# Reading a helical binder against a DUF2017 domain, one replacement at a time

The target is a DUF2017 domain-containing protein from Verrucomicrobiota. Its site poses a mixed chemical problem. The N-terminal strand, Asn2 to Glu7, offers backbone groups for pairing. Beside it lie the large aromatic faces of Trp135 and Trp139, then Met146 and Tyr147, with acidic Glu19 and Glu142 among them. Arg110 and Trp114 mark another edge. A binder must cover the greasy surface without leaving polar groups unsatisfied.

Every structure and every outcome below is computed; nothing has been measured.

Target sequence: MNVTRQEDGQFELRMEEEEWRSLCQLLSQYPLTPADHHSLNSKNNPDPGLKESDQWLRDSVSKHQTDRELQIKQWIQSIEPVDNEEGHQYPVLFDAERADWLIEILNDLRVGSWMSLNCPAPETLSDKTPDSEEWPRIWIMEVSGMYQSILLQALS

Starting binder, 68 residues: QKKKTVTYSKETKEIFKDLYKVYQSWKSGKVDEDFPKLVKEALKMLRKFKKNNNFDYSISDIIIIYRQ

Modelled complex:
Amino acid sequence: MNVTRQEDGQFELRMEEEEWRSLCQLLSQYPLTPADHHSLNSKNNPDPGLKESDQWLRDSVSKHQTDRELQIKQWIQSIEPVDNEEGHQYPVLFDAERADWLIEILNDLRVGSWMSLNCPAPETLSDKTPDSEEWPRIWIMEVSGMYQSILLQALS
Amino acid sequence: QKKKTVTYSKETKEIFKDLYKVYQSWKSGKVDEDFPKLVKEALKMLRKFKKNNNFDYSISDIIIIYRQ
């Protein structure tokens, strides 16, 4: 994986096949926190007035997530591989806006997976091997965090 | 300077290859007695790579950076 700075504040993230496939598979998990997890009402004490506002919130979140899912699919389809001396590679060009867009999606995945694991402390994660039920969430959290770090360093 | 390239080590290539294989094995239901060991080694490599490259941004750090 290589990051090359371009002249006008853009950068290129050049990925190998496995790196690109892992990113695509990771992004295919969006949205990790579906719209029905967002509620203004307490389940124990629902307010009828908040019920209508809560439905409007869920509808708005669902539309936003659907728009992002489409943007992700269109973006992935726009990336063409190249064959060179180093092999089959995926050169992905970023400006700051595209990088921020991707970092935000990765943050939703990272936070969503972390919450689904009951908000573990970092030291707890390093001290145990995840079981087969925890593994997919650990993978999402760790890989999304890694791509965020790469993108943030490329922007700095 | 016009262009600078930051090369992450060839280890990122192997790390993602290993992590992707472990995830695909889990997704296909090929979870045997060796699976926990493979997961442990793959995560150890990833975490070492993150430490060596200062990829230690916490969830809180990302929120702080984006709010500035």

The binder's first strand pairs with the target's strand through backbone hydrogen bonds from Lys4 and Val6. Helix 1 and helix 2 cover the aromatic and acidic surface, and a loop leads past Arg110 into helix 3. Each variant is compared with the working design, which changes only when a variant is predicted to be better.

## Variant 1: K2E, F16W, L46Q

Lys2, in the leading loop, only grazes target Arg5. In helix 1, Phe16 sits among Met1, Glu19, Ser22, Val143, Met146 and Tyr147. In helix 2, Leu46 lies against Glu142 and Met146. The triple replacement is predicted to bind far worse, so the working design stands. The model finds no reliable placement for this binder, so there are no new contacts to interpret. Losing an apolar side chain at 46 may contribute, but the three effects cannot be separated.

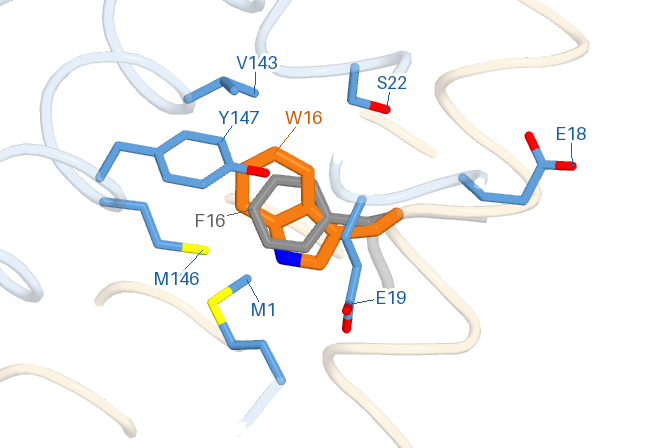
F16W in close-up, with the old side chain gray, the new one orange and target residues including Met1, Glu19, Met146 and Tyr147 blue. In every panel, a dashed line is a polar contact in that particular model; the discussion ignores those that don't recur across predictions.

## Variant 2: I59A

Ile59, in the loop before helix 3, touches target Arg110 and Trp114. Cutting it back to alanine is computed to be unfavorable, and Ile59 stays. Ala59 still meets Trp114 but no longer reaches Arg110, and Tyr57 loses its contact with Leu152. The smaller side chain probably covers less of the target here.

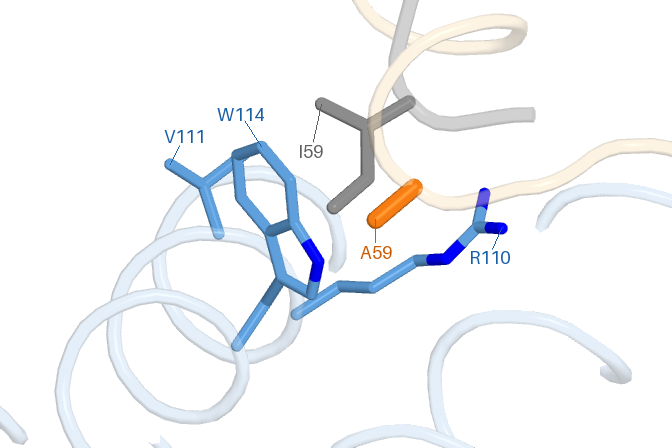
I59A in close-up, with target residues Arg110, Val111 and Trp114.

## Variant 3: K2S, L46T, F55L

Lys2 and Leu46 are as before; Phe55, in the loop after helix 2, rests on target Ser149, Ile150 and Gln153. This combination is a poorer predicted binder and is set aside. Leu55 keeps all three neighbors and adds a backbone hydrogen bond to Ser149. Thr46, however, has only a marginal contact with Met146, and Ser2 has none. The shorter, more polar side chain at 46 is a plausible weak point, though not an isolated one.

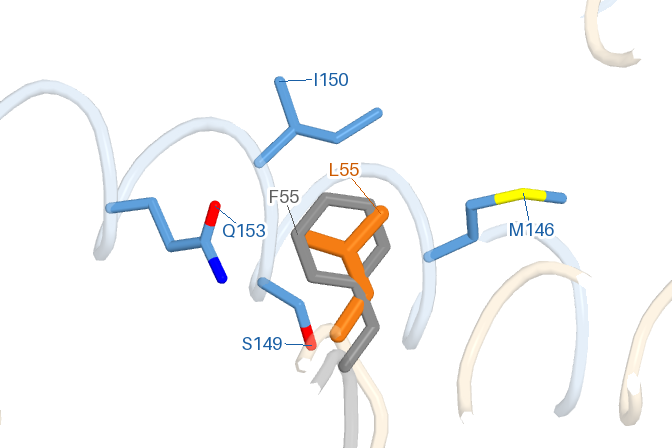
F55L in close-up, with target residues Met146, Ser149, Ile150 and Gln153.

## Variant 4: I59A, I62A, I63S

I59A returns with two replacements in helix 3. Ile62 touches target Asn107 and Gln148, while Ile63 has no steady target contact. Together the three are predicted to stabilize the complex, and all are carried forward. Ala59 keeps Trp114, and neither Ala62 nor Ser63 touches the target steadily. Lys4 gains hydrogen bonds to Gln153 and Ser156, while Thr12 and Lys13 lose theirs to Glu19. Since I59A alone was unfavorable, the benefit depends on its company; the contacts do not show how 62 and 63 share it.

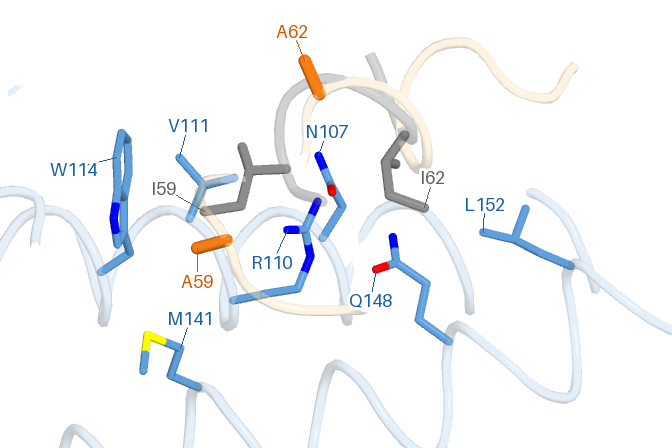
I59A and I62A in close-up, with target residues including Asn107, Arg110, Trp114 and Gln148.

## Variant 5: Y57W

In the working design, loop residue Tyr57 lies against target Glu142. Replacing it with tryptophan is strongly disfavored by the calculation, so Tyr57 remains. The binder shifts on the target, Trp57 lands against Arg110 instead, and Lys4 loses its hydrogen bonds to Gln153 and Ser156. The larger ring may not fit the earlier arrangement, but the shift prevents a firm local explanation.

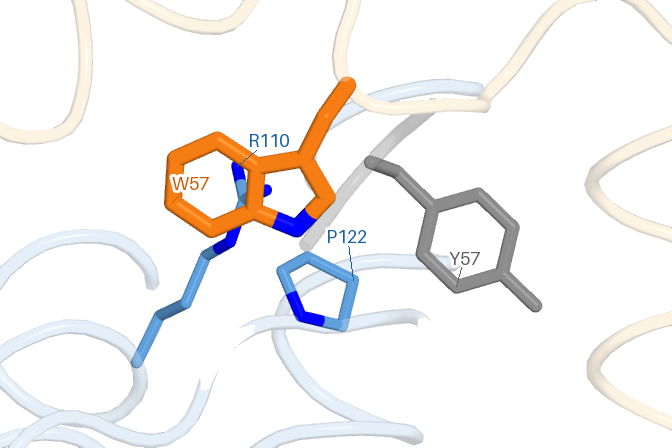
Y57W in close-up, with the old binder laid onto the new pose and target residues Arg110 and Pro122.

## Variant 6: Y23Q

Tyr23, in helix 1, touches target Gln25, Pro136 and Trp139. Its replacement by glutamine is a better predicted binder, and Gln23 joins the working design. The new side chain forms a hydrogen bond to Trp135 while staying against Trp139. A polar amide may suit this spot because it can pair with a tryptophan that also has a polar group. Lys4 loses some hydrogen bonds in exchange, so the gain is not purely local.

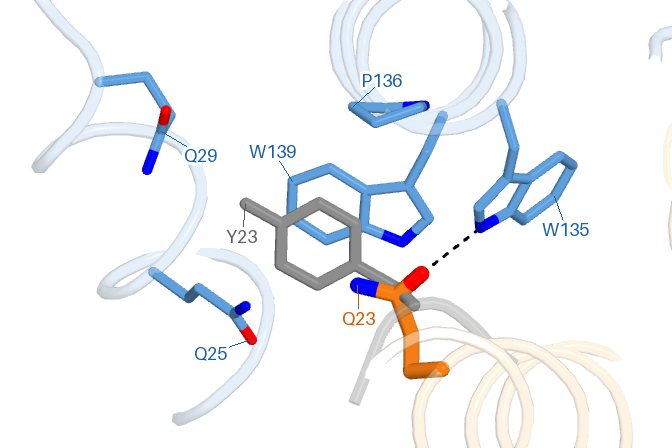
Y23Q in close-up, with target residues including Gln25, Trp135, Pro136 and Trp139.

## Variant 7: T12H

Helix 1 residue Thr12 touches target Met1, with side-chain hydrogen bonds to the Met1 backbone and to Glu19. Histidine here is predicted to bind worse, and Thr12 is kept. His12 still contacts Met1 but makes neither hydrogen bond. The likeliest reason is that lost polar pairing, since the larger ring brings no replacement for it.

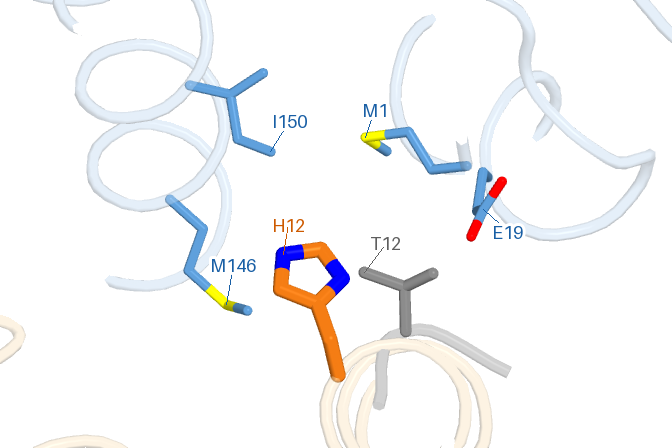
T12H in close-up, with target residues Met1, Glu19, Met146 and Ile150.

## Variant 8: K3S, S9T, F16L

Lys3 lightly touches target Arg5. Ser9, at the start of helix 1, makes a backbone hydrogen bond with Met1. Phe16 covers Glu19, Ser22, Met146 and Tyr147. The set is computed to be unfavorable and is not adopted. Thr9 actually gains contacts, with Met1, Asn2 and Glu16, while Leu16 loses Tyr147. Leucine lacks the aromatic ring of phenylalanine, which may cost coverage there, but no single replacement can be blamed.

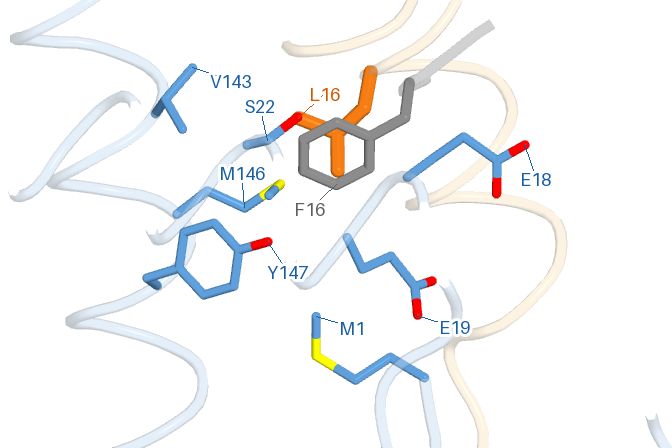
F16L in close-up, with target residues including Glu19, Ser22, Met146 and Tyr147.

## Variant 9: Y20S

Tyr20, in helix 1, has only a slight contact with target Glu18. With serine in its place, predicted binding is essentially unchanged, and the working design keeps Tyr20. Ser20 forms a hydrogen bond to Glu18. Tyr20 had little contact to lose, which probably explains the tolerance.

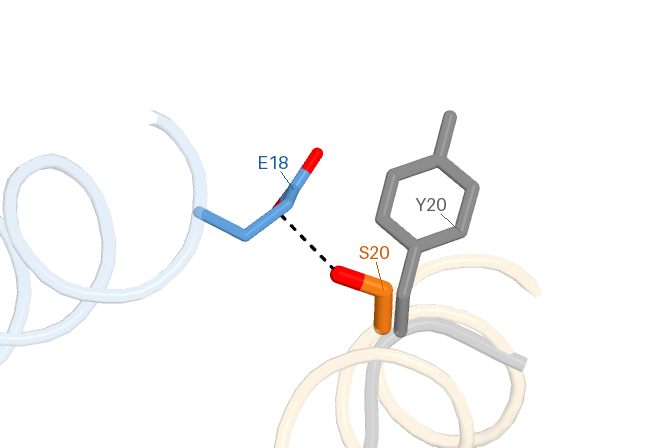
Y20S in close-up, with target residue Glu18.

## Variant 10: Y8W, F55M, S60T

Tyr8, opening helix 1, touches target Met1, Val3 and Ile150 and pairs with the Met1 backbone through its own. In the later loop, Phe55 covers Ser149, Ile150 and Gln153, and Ser60 touches Trp114. The calculation puts this variant level with the working design, which is retained. Trp8 keeps the backbone pairing and spreads to Glu19, Met146 and Tyr147, but Met55 and Thr60 have no steady contacts and the pose shifts. Gains and losses may offset each other.

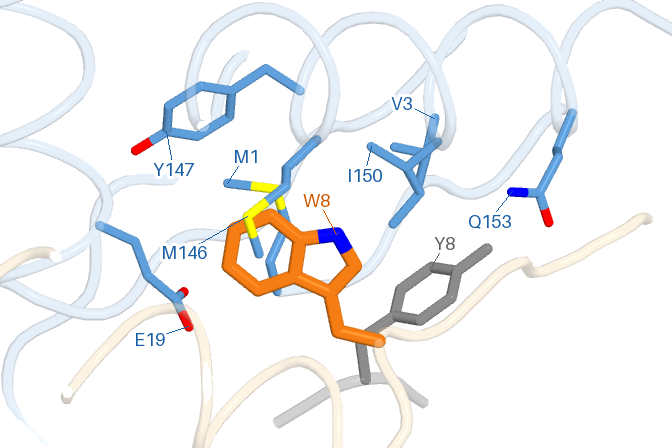
Y8W in close-up, with target residues including Met1, Val3, Met146, Tyr147 and Ile150.

## Variant 11: I65W

Ile65, in helix 3, has no steady contact with the target. Tryptophan there leaves the computed result about the same, so Ile65 stays. Trp65 reaches target Trp114, but the backbone hydrogen bonds from Ser58 and Ala59 to Arg110 disappear. The new aromatic contact may simply be paid for by those losses.

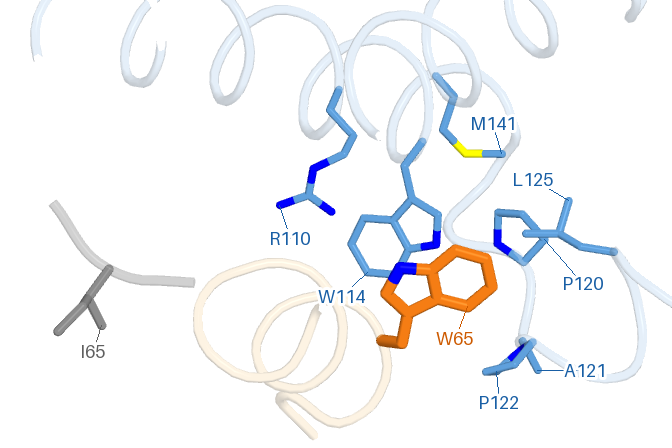
I65W in close-up, with the old binder laid onto the new pose and target residues including Arg110, Trp114 and Pro122.

## Variant 12: K2R, L19F, V22L

Lys2 grazes target Thr4 and Arg5, while Leu19 and Val22, both in helix 1, rest on Trp135. This trio is predicted to destabilize the complex severely and is rejected. Phe19 touches Trp135, Trp139 and Val143, and Leu22 keeps Trp135. Yet Val31, Val39 and Leu43 lose contacts with Ser132, Thr129 and Pro130. Added bulk in helix 1 may disturb the neighboring fit, although the culprit is not isolated.

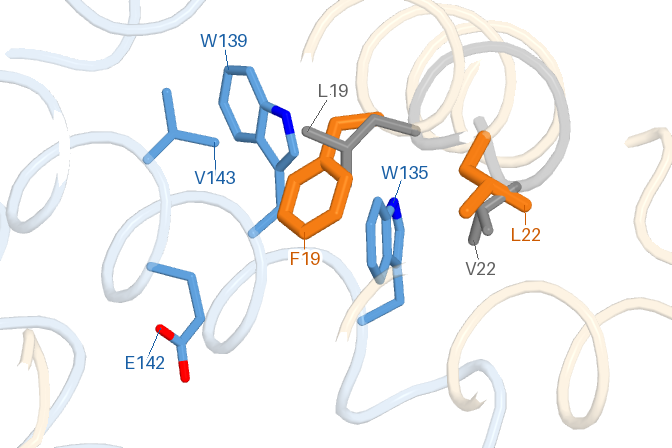
L19F and V22L in close-up, with target residues Trp135, Trp139, Glu142 and Val143.

## Variant 13: Y66H

Tyr66, near the end of helix 3, lightly touches target Ile103. Histidine makes no appreciable difference to predicted binding, and Tyr66 is retained. His66 has no steady contact, and Ala59 loses a backbone hydrogen bond to Arg110. Position 66 appears to contribute little in this pose.

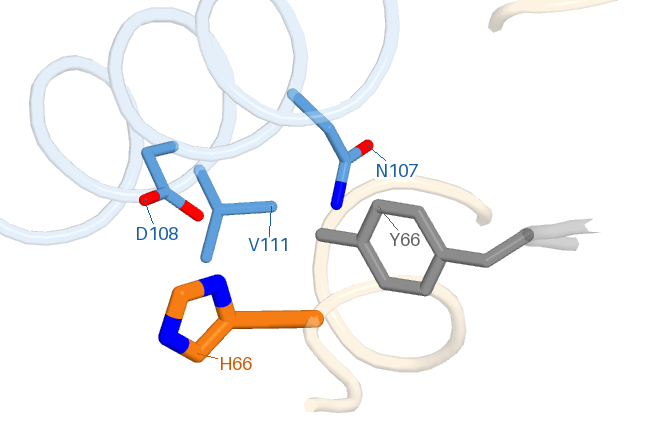
Y66H in close-up, with the old binder laid onto the new pose and target residues Asn107, Asp108 and Val111.

## Variant 14: F55H, Y57L, R67H

Phe55 sits on target Ser149, Ile150 and Gln153. Tyr57 touches Arg110 and Gly145 and hydrogen-bonds to the Gly145 backbone. Arg67, near the C-terminus, forms a salt bridge with Asp100 and touches Leu155. As a group, the replacements are computed to be neither more nor less favorable, and none is carried forward. His55 hydrogen-bonds to Gln153 and touches Leu152; Leu57 retains only a backbone hydrogen bond to Arg110, and His67 has no steady contact. New polar pairing at 55 may help offset the losses.

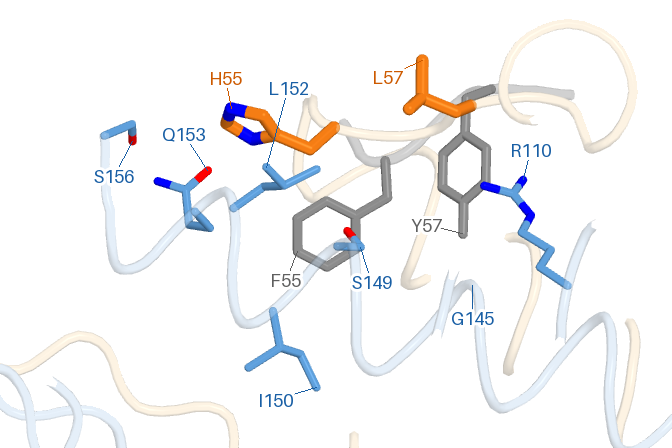
F55H and Y57L in close-up, with target residues including Arg110, Gly145, Ile150 and Gln153.

## Variant 15: Q1D

Gln1, at the binder's N-terminus, has no steady target contact. Aspartate is predicted to bind about equally well, and Gln1 stays. Asp1 makes no steady contact either, which fits the lack of effect.

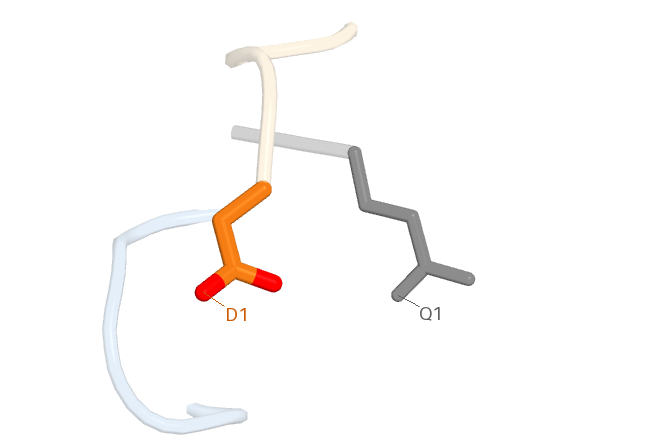
Q1D in close-up, with the old binder laid onto the new pose and no target residue close enough to be drawn.

## Variant 16: L19R

Leu19 rests on target Trp135 from helix 1. Arginine at this position is heavily disfavored by the calculation, so Leu19 is kept. Arg19 touches Trp139 instead, while Gln23 loses its hydrogen bond to Trp135 and Trp26 loses contact with that same residue. A charged side chain is probably a poor substitute for an apolar one in this aromatic region.

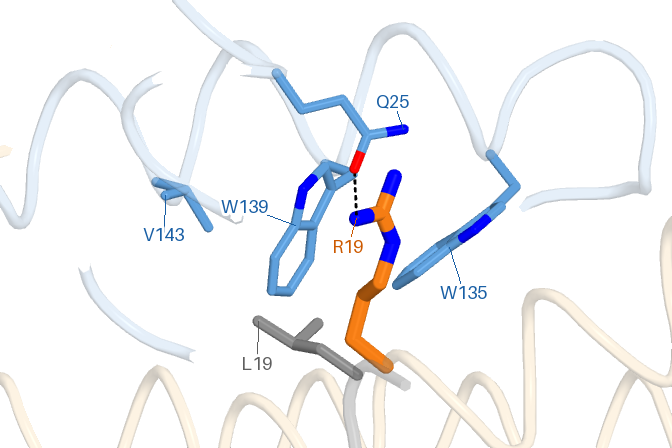
L19R in close-up, with target residues Gln25, Trp135, Trp139 and Val143.

## Variant 17: R47W

Arg47, in helix 2, touches target Ser126 and hydrogen-bonds to the Leu125 backbone. Tryptophan gives a predicted binder of much the same quality, and Arg47 remains. Trp47 touches Leu125 and Ser126 and hydrogen-bonds to Glu142. One set of modest contacts seems to replace another.

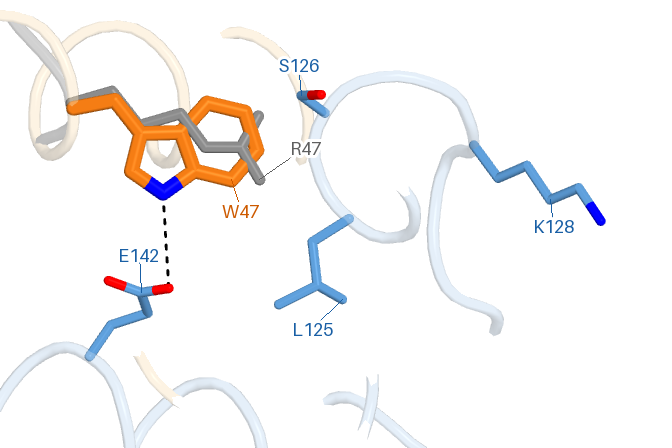
R47W in close-up, with target residues Leu125, Ser126, Lys128 and Glu142.

## Variant 18: Y57W

This replacement is tried again, now with Gln23 in the working design. Tyr57 touches target Arg110 and Gly145 and hydrogen-bonds to the Gly145 backbone. This time tryptophan is predicted to stabilize the complex, and Trp57 is carried forward. It hydrogen-bonds to Glu142 and lies against Gly145, Met146 and Ser149. A large aromatic side chain with a polar group plausibly suits this mix of apolar and acidic neighbors. Y23Q is the only sequence difference between the two backgrounds, so the effect of Y57W depends on context.

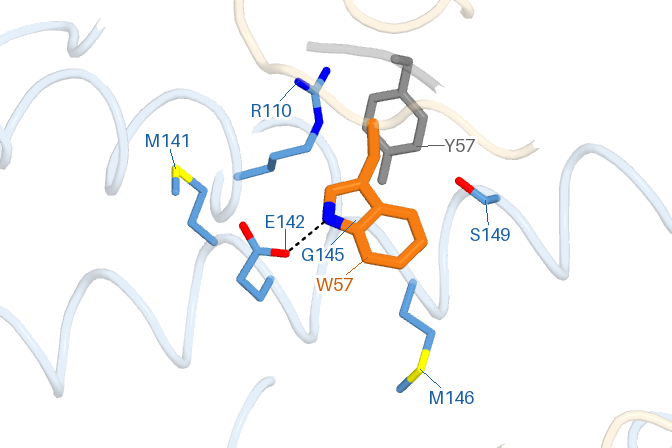
Y57W in close-up, with target residues including Arg110, Glu142, Gly145, Met146 and Ser149.

## The final design

The last working design is the best overall. It carries Y23Q, Y57W, I59A, I62A and I63S, and is predicted to bind far better than the starting binder.

Final binder: QKKKTVTYSKETKEIFKDLYKVQQSWKSGKVDEDFPKLVKEALKMLRKFKKNNNFDWSASDASIIYRQ

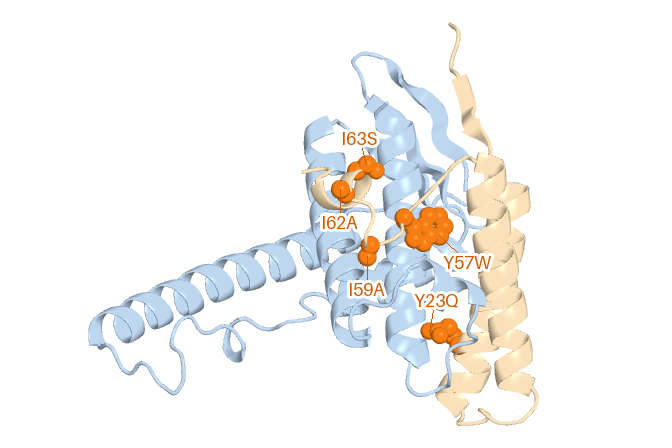
The whole final complex, with the target pale blue, the binder pale orange and the side chains that differ from the start shown as orange spheres.

## What this target wants from a binder

The predictions favor a first strand that pairs with the target's Val3 and Arg5 through its backbone, followed by a helix whose Thr12 hydrogen-bonds to Met1 and Glu19. Histidine at 12 is unfavorable.

Against Trp135, they favor an apolar side chain at 19. Arginine is clearly disfavored there; phenylalanine failed only in company, so its own effect is uncertain. At 23, glutamine is preferred to tyrosine, combining a hydrogen bond to Trp135 with contact to Trp139. Phenylalanine at 16 is a sensible choice beside Met146 and Tyr147, but its replacements were never tested alone. The same caution applies to leucine at 46.

Tryptophan at 57 is favored beside Glu142 and Met146 when 23 is glutamine, not when it is tyrosine. Small residues at 59, 62 and 63 are favored together, although alanine at 59 alone is not. Positions 1, 20, 47, 65 and 66 tolerate the single replacements tried, so they offer little evidence of tight demands.

Above all, the predictions advise against placing charge on the tryptophan surface, giving up paired polar groups without replacement, or judging a side chain apart from its surroundings.